Editing an antibody Fv against RaiA

The target was the ribosome-associated translation inhibitor RaiA from Sphingobacteriales bacterium UPWRP_1.

Target sequence: MKITIQSVQFTAAQPLLDFVERKVSKLGLYFDRITDAEVYLTLDNKSSHIKDKVAKIKLNLPGEQMIATETNKVFEEAVDAAVESLKKQIERYKDKIRQQ

Starting Fv, with heavy (HC) and light (LC) chains each numbered sequentially: VH: QVQLVQSGAEVKKPGASVKVSCKASGYTFTYFRISWVRQAPGQGLEWMGVISSSGNPLYAQKLQGRVTMTTDTSTSTAYMELRSLRSDDTAVYYCARLFMGGMDVWGQGTTVTVSS VL: DIQMTQSPSSLSASVGDRVTITCRASEDIEKDLSWYQQKPGKAPKLLIYAASKLHTGVPSRFSGSGSGTDFTLTISSLQPEDFATYYCQQDEIRFTFGQGTKLEIK

The predicted pose of the binder on its target:
Amino acid sequence: MKITIQSVQFTAAQPLLDFVERKVSKLGLYFDRITDAEVYLTLDNKSSHIKDKVAKIKLNLPGEQMIATETNKVFEEAVDAAVESLKKQIERYKDKIRQQ
Amino acid sequence: QVQLVQSGAEVKKPGASVKVSCKASGYTFTYFRISWVRQAPGQGLEWMGVISSSGNPLYAQKLQGRVTMTTDTSTSTAYMELRSLRSDDTAVYYCARLFMGGMDVWGQGTTVTVSS
Amino acid sequence: DIQMTQSPSSLSASVGDRVTITCRASEDIEKDLSWYQQKPGKAPKLLIYAASKLHTGVPSRFSGSGSGTDFTLTISSLQPEDFATYYCQQDEIRFTFGQGTKLEIK
């Protein structure tokens, strides 16, 4: 699975990029239809909230997409939450089809 | 019904190769990966590797270089080939479907005996 | 590779007992752990995935817990059909199984 990571208006450190690669690549194990993933790491500069690190993860499938967006105090936590959201979407979908 | 049906038992000599088939039915083959697991007589389970429906494998480090896993989506069949067989490769070989990291459907097993 | 160590290696118990089997990972595996039951001459059966999620059709007396490195399979009231060998398995990058726990009738 190809993974593209974009940090918007900041430079992500290598440990953060490695963390994202590891967490997102695991999703390919759960859903064989995923072709690639796009990860967007952004700062919510207009928020007064202490949680201003945004992770958006888009999984591309043939003819469709699965998307999760999460916000937290640190990017790693936002990424973890987005990955967990996508795992639930995958599980729900595959649970319906594994008995067809 | 969802099931995985494996090819029959094999008897091989050291140095030979074996290729085990695993035919899937009752579900959409291209949505799930197939894992291969073996069990020597009286021993525990040993993971061999996993193959995507598109043919992209990941092998156990111990078996890297001796194992090839492939798929044929037109027949919904996964294959595992183990080369340069040794007596300690004697085992029951299983295929299993992955669901969220667990192996939720298993084949019946294929006994491979390696003896001189 | 991540090593999985099960405890105990074997266990004797009576029908109706509460049974606890543990599994320890050599590295943090979050909740990426499954439990299997295997009877002699049969393929393994999935009991638990994602550390605590009960697989479809598995009796509710089975439960899984834990995260990180320490995991537990519990059978709340042992039944005659539960005498088997139990395995844990981690699903990080390359999978590994624990060595197994044989549960025997006392």

All structures and binding effects described here were computed, and none has been tested by experiment.

Mutant 1. HC R97M + LC Y49N + LC D91I came out far behind the starting design in the prediction. LC Tyr49 had packed against and hydrogen-bonded to target Glu91, LC Asp91 had formed a salt bridge with target Lys26, and HC Arg97 had grazed target Arg98. The mutant could not be placed reliably, so its contacts were unknown. The starting design remained the incumbent.

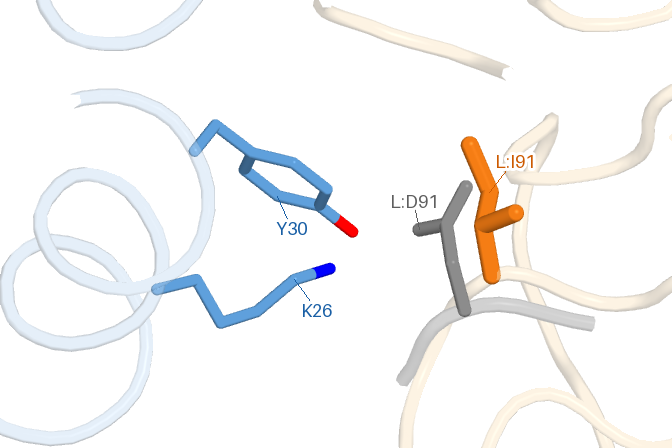
LC D91I is shown with target Lys26 and Tyr30, with the old side chain gray, the new one orange and target residues blue. Only one of the repeated predictions is pictured each time, with dashes for its possible hydrogen bonds; the description keeps to bonds found in a majority of the models.

Mutant 2. HC G101I came out behind the incumbent in the prediction. This CDR-H3 glycine had only brushed target Tyr30, whereas isoleucine packed against it. However, HC Arg33 lost its salt bridge to target Asp32 and HC Leu98 left target Leu29, suggesting that the added bulk disturbed its neighbors.

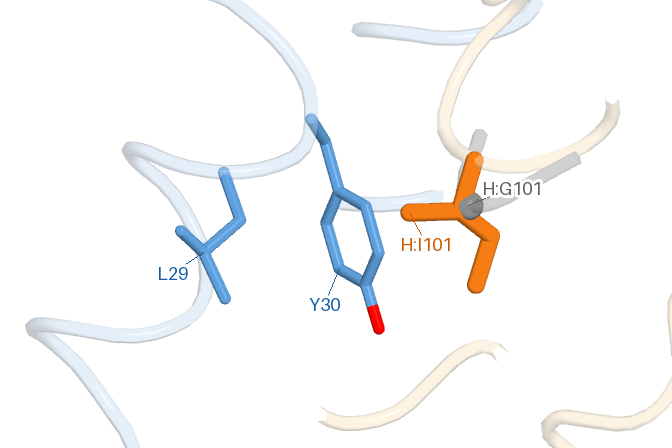
HC G101I is shown with target Leu29 and Tyr30.

Mutant 3. With LC D91Y, the design fell behind in the prediction. This CDR-L3 position kept its backbone hydrogen bond to target Lys26 but lost the salt bridge, and the neutral ring apparently offered too little in exchange.

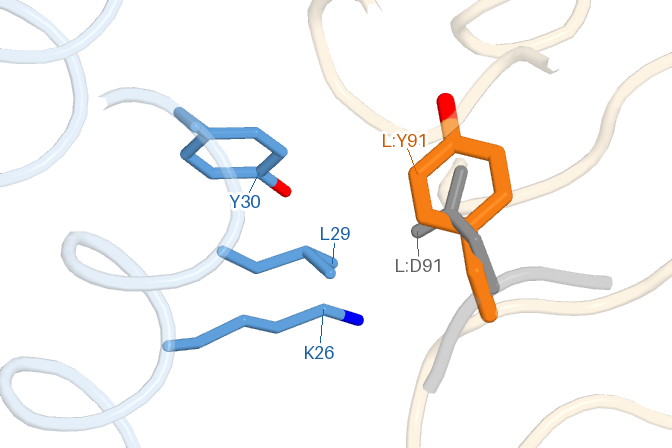
LC D91Y is shown with target Lys26, Leu29 and Tyr30.

Mutant 4. LC H55Q came out about level in the prediction, and the incumbent stayed. Both histidine and glutamine hydrogen-bonded to target Arg98 from CDR-L2, so one polar side chain seemed to stand in for the other.

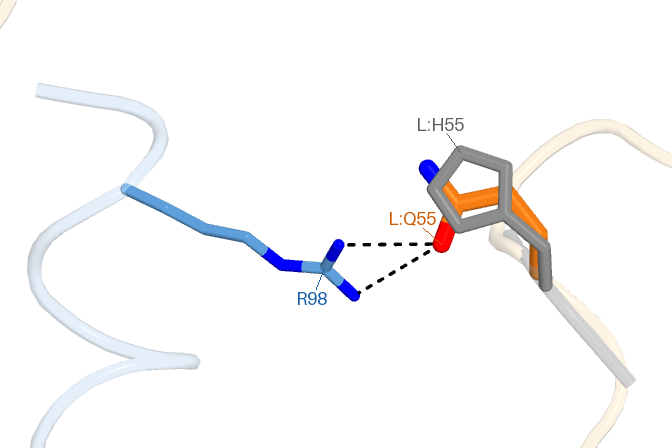
LC H55Q is shown with target Arg98.

Mutant 5. HC Y31E came out ahead in the prediction and became the incumbent. The CDR-H1 tyrosine had rested against target Phe31, Arg33, Tyr93 and Ile97. Glutamate kept all but the first of these contacts, adding a salt bridge to target Arg33 and a hydrogen bond to target Tyr93. Those additions probably outweighed losses elsewhere, including a hydrogen bond from HC Ser53 to target Asp32.

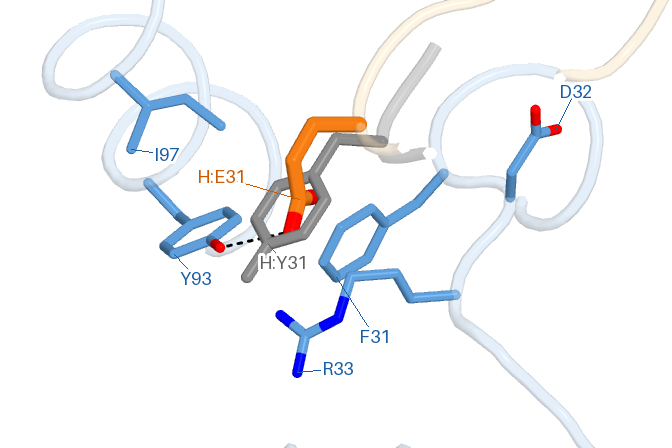
HC Y31E is shown with target Phe31, Asp32, Arg33, Tyr93 and Ile97.

Mutant 6. HC R33Y + HC F99Y + HC G101P landed far behind in the prediction. HC Arg33 had engaged target Gly28, Leu29 and Asp32, HC Phe99 had lain against target Lys94, Asp95 and Arg98, and HC Gly101 had skimmed target Tyr30. Proline may have distorted CDR-H3, but with three edits and no dependable model of the complex, the cause stayed open.

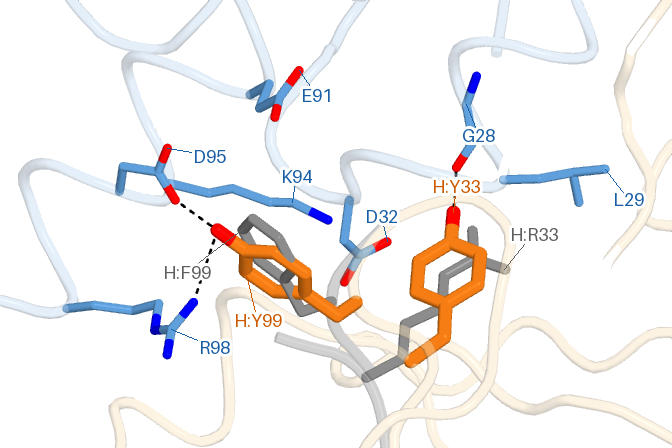
HC R33Y + HC F99Y are shown with target Gly28, Leu29, Asp32, Lys94, Asp95 and Arg98.

Mutant 7. HC M100Y came out far behind in the prediction. The CDR-H3 methionine had nestled among target Tyr30, Lys87, Ile90 and Glu91. Tyrosine gave no trustworthy bound arrangement, suggesting that this site suited a flexible, nonpolar chain better than a rigid ring.

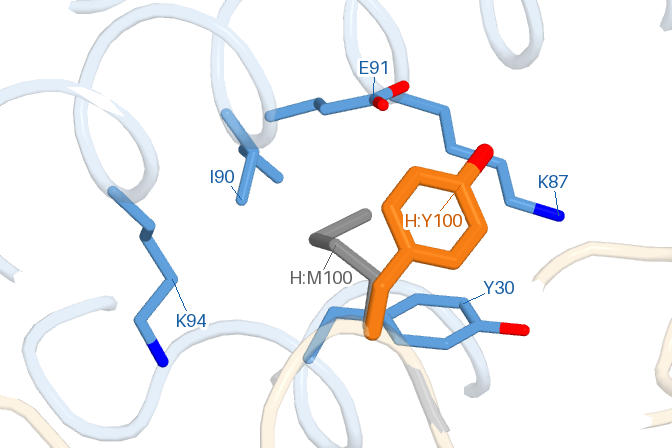
HC M100Y is overlaid on the incumbent's pose beside target Tyr30, Lys87, Ile90, Glu91 and Lys94.

Mutant 8. For HC R97N + LC D32A + LC K53Y, the prediction put the mutant far behind. LC Asp32 had formed salt bridges with target Lys26 and Lys87, LC Lys53 had paired with target Glu91, and HC Arg97 had leaned on target Arg98. Removing complementary charges plausibly hurt, although the new complex was too uncertain to read.

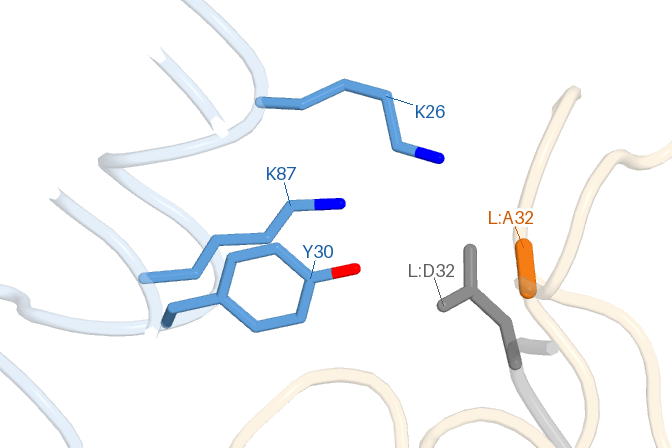
LC D32A is shown with target Lys26, Tyr30 and Lys87.

Mutant 9. HC T28P + HC R33I came out ahead in the prediction, and both CDR-H1 edits were carried forward. Proline packed against target Ile97, where threonine had made no lasting contact. Isoleucine gave up arginine's hydrogen bond to target Gly28 and salt bridge to target Asp32, but still packed against target Leu29 and Asp32. HC Ser53 also regained its hydrogen bond to that aspartate. Better nonpolar fit may have helped, though neither edit was tested alone.

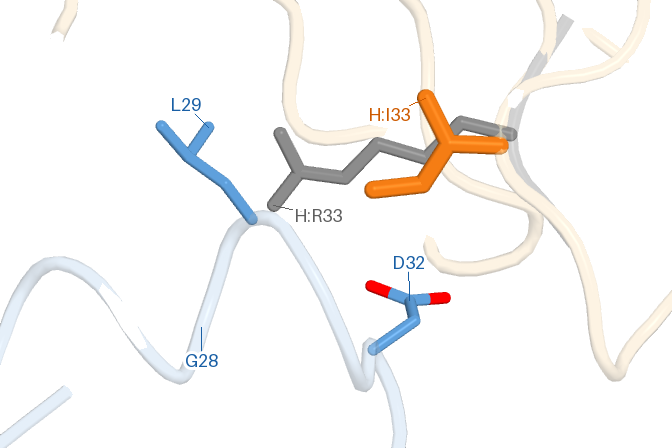
HC R33I is shown with target Gly28, Leu29 and Asp32.

Mutant 10. LC D91H finished behind the new incumbent in the prediction. Histidine lost both the salt bridge and the backbone hydrogen bond to target Lys26, and scarcely reached target Tyr30. New packing of LC Glu92 against that lysine apparently did not compensate.

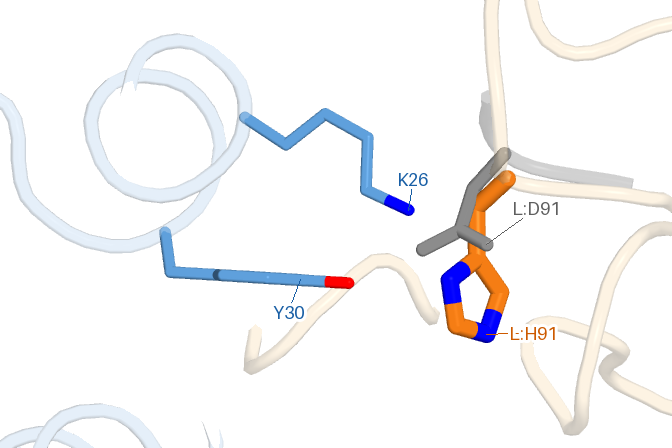
LC D91H is shown with target Lys26 and Tyr30.

Mutant 11. LC S52A + LC D91H also came out behind in the prediction. Neither serine nor alanine at LC 52 made steady contact with the target. Histidine only grazed target Lys26 and Tyr30, making the loss of aspartate's bonds to that lysine the likelier cause.

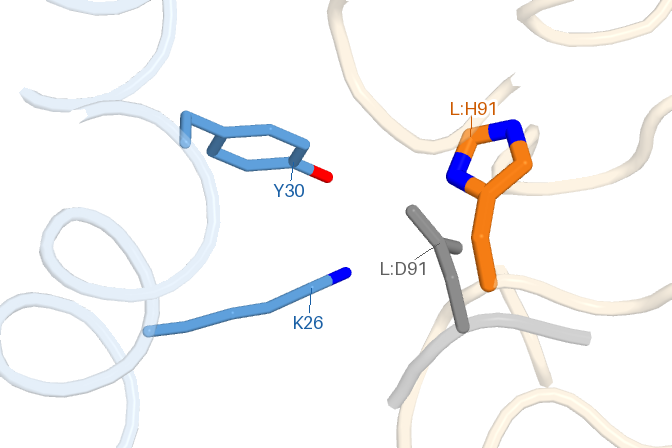
LC D91H is shown beside target Lys26 and Tyr30.

Mutant 12. HC S52L + HC M100F + HC G101L fell far behind in the prediction. HC Leu52 lost serine's hydrogen bond to target Asp32, and HC Phe100 contacted target Lys87 but no longer Ile90. HC Leu101 packed against target Leu29 and Tyr30, while HC Ile33 lost contact with that leucine. Together, the larger side chains may have crowded the interface.

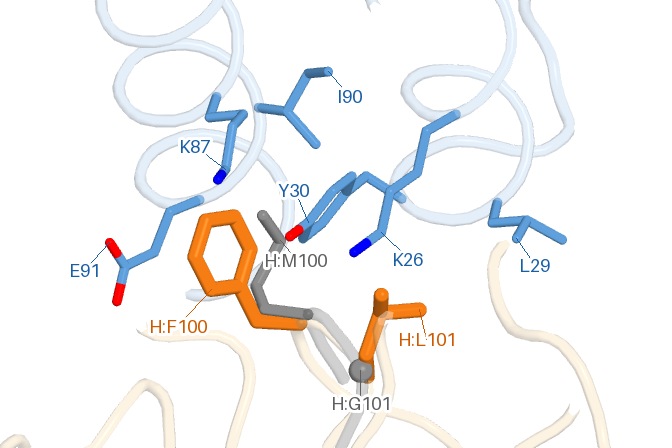
HC M100F + HC G101L are shown with target Leu29, Tyr30, Lys87, Ile90 and Glu91.

Mutant 13. With HC S53A + LC H55D + LC D91H, the design came out behind in the prediction. LC Asp55 turned a hydrogen bond with target Arg98 into a salt bridge. However, HC Ala53 lost serine's hydrogen bonds to target Asp32, and LC His91 traded the bonds to target Lys26 for faint contact with target Leu29 and Tyr30. The losses seemingly outweighed the gain.

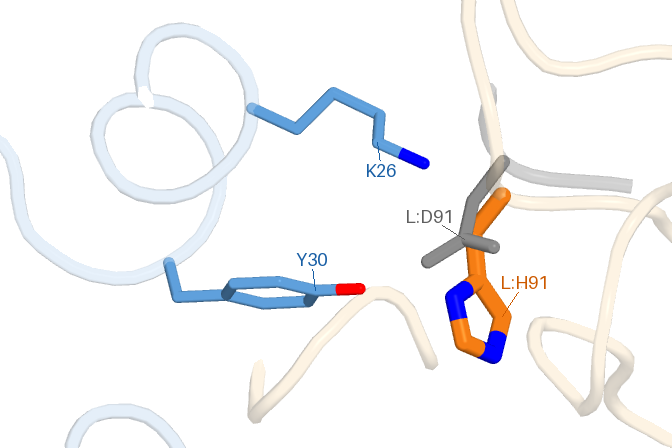
LC D91H is shown near target Lys26 and Tyr30.

Mutant 14. HC S52L + HC R97T + LC D91S ended far behind in the prediction. HC Leu52 packed against target Asp32 without serine's hydrogen bond, HC Thr97 lost arginine's packing and hydrogen bond with target Arg98, and LC Ser91 let go of target Lys26. CDR-H1 contacts also shifted, as HC Tyr27 replaced HC Pro28 against target Ile97. The damage was possibly cumulative.

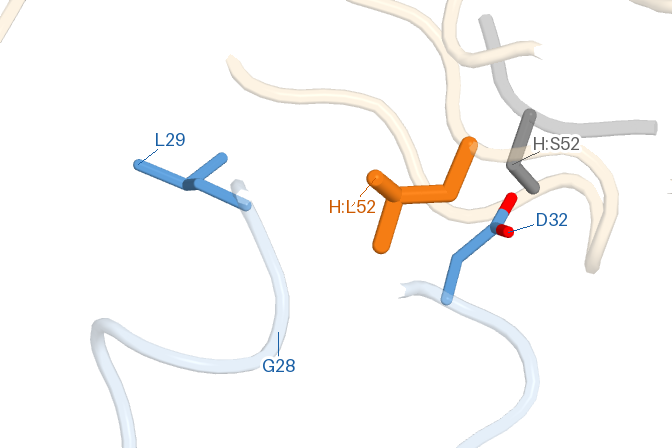
HC S52L is shown with target Gly28, Leu29 and Asp32.

Mutant 15. HC S52R + HC F99I + HC D104N came out far behind in the prediction. The edits removed a hydroxyl bonded to target Asp32, a ring lying along target Lys94, Asp95 and Arg98, and a charge paired with that arginine. No reliable complex emerged, and the three effects could not be separated.

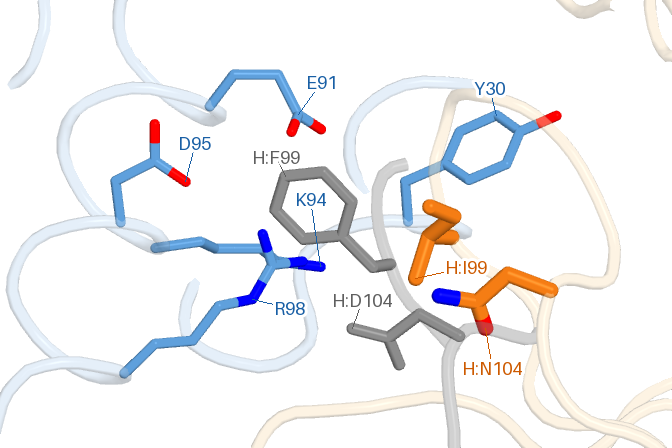
HC F99I + HC D104N are shown with target Tyr30, Glu91, Lys94, Asp95 and Arg98.

Mutant 16. LC H55D + LC D91H + LC E92F moved ahead in the prediction and became the incumbent. LC Asp55 again formed a salt bridge with target Arg98. LC His91 lost the bonds to target Lys26, but this time packed against target Leu29 and Tyr30 and hydrogen-bonded to the latter, as LC Asp32 ceased to. LC Phe92 made a backbone hydrogen bond to target Lys26, which glutamate had only brushed. Since the other two edits had appeared in mutant 13, LC E92F may have helped reseat CDR-L3. That mutant also carried HC S53A, however, so the comparison did not isolate it.

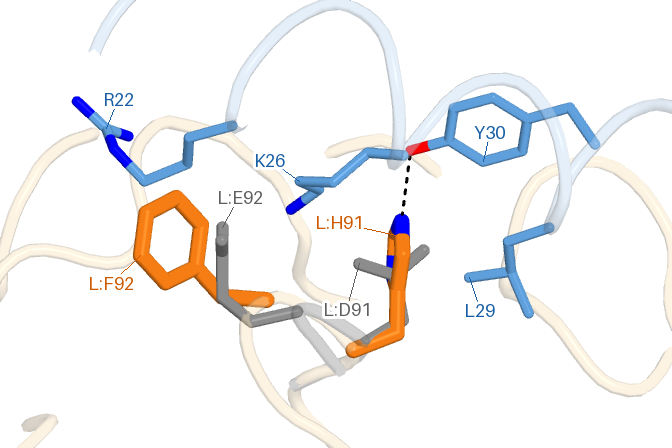
LC D91H + LC E92F are shown with target Arg22, Lys26, Leu29 and Tyr30.

Mutant 17. LC D32F + LC D55E + LC F92Y came out far behind in the prediction. LC Asp32 and LC Phe92 had both held target Lys26, and LC Asp55 had paired with target Arg98. Replacing the charge at LC 32 with a ring was the most drastic change and a plausible cause, but the modeled placement was too doubtful to confirm it.

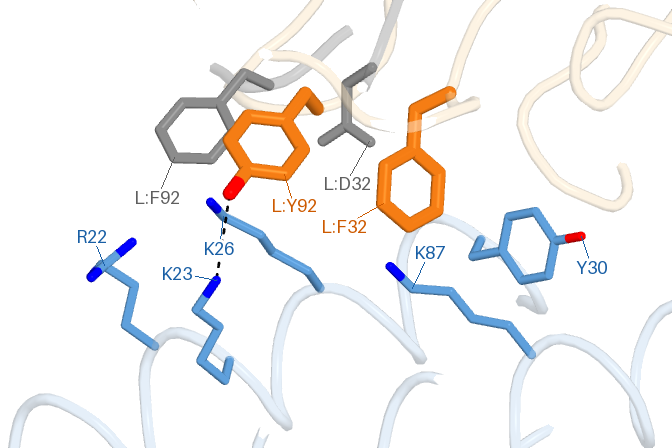
LC D32F + LC F92Y are shown with target Arg22, Lys23, Lys26, Tyr30 and Lys87.

The best design overall was mutant 16, which came out far ahead of the start in the prediction, with a confidently modeled interface. It carried HC T28P + HC Y31E + HC R33I + LC H55D + LC D91H + LC E92F.

Final sequence: VH: QVQLVQSGAEVKKPGASVKVSCKASGYPFTEFIISWVRQAPGQGLEWMGVISSSGNPLYAQKLQGRVTMTTDTSTSTAYMELRSLRSDDTAVYYCARLFMGGMDVWGQGTTVTVSS VL: DIQMTQSPSSLSASVGDRVTITCRASEDIEKDLSWYQQKPGKAPKLLIYAASKLDTGVPSRFSGSGSGTDFTLTISSLQPEDFATYYCQQHFIRFTFGQGTKLEIK

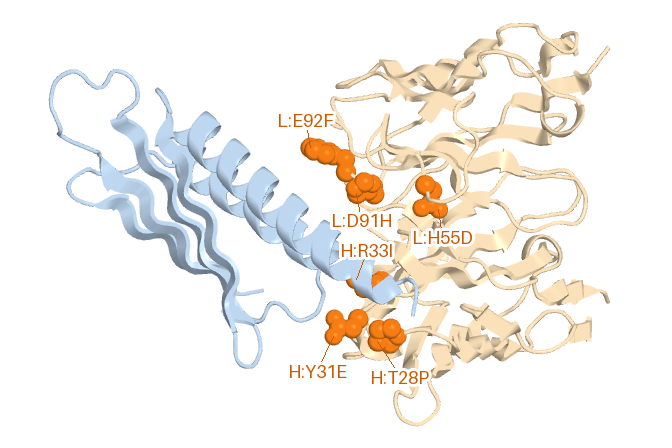
The final complex is shown with the target pale blue, the binder pale orange and side chains that differ from the start as orange spheres.

The predictions favored a binder that combined nonpolar packing with complementary charges. Packing came from flexible HC Met100 against target Tyr30 and Ile90, aromatic HC Phe32 and HC Phe99 along target Lys94 and Arg98, HC Pro28 on target Ile97, and HC Ile33 on target Leu29. Acidic side chains met the target's basic ones: HC Glu31 for Arg33, LC Glu30 for Lys23, LC Asp32 for Lys26, and LC Asp55 and HC Asp104 for Arg98. LC Tyr49 and LC Lys53 held target Glu91, while small, polar HC Ser52 suited target Asp32.

The predictions disfavored a ring at HC 100, bulk at HC 101, and combinations that replaced HC Ser52, HC Arg97, HC Phe99 or LC Asp32. They favored keeping aspartate at LC 91, except when histidine arrived with LC Phe92 and LC Asp55, packed against the target and left CDR-L3 still bonded to target Lys26.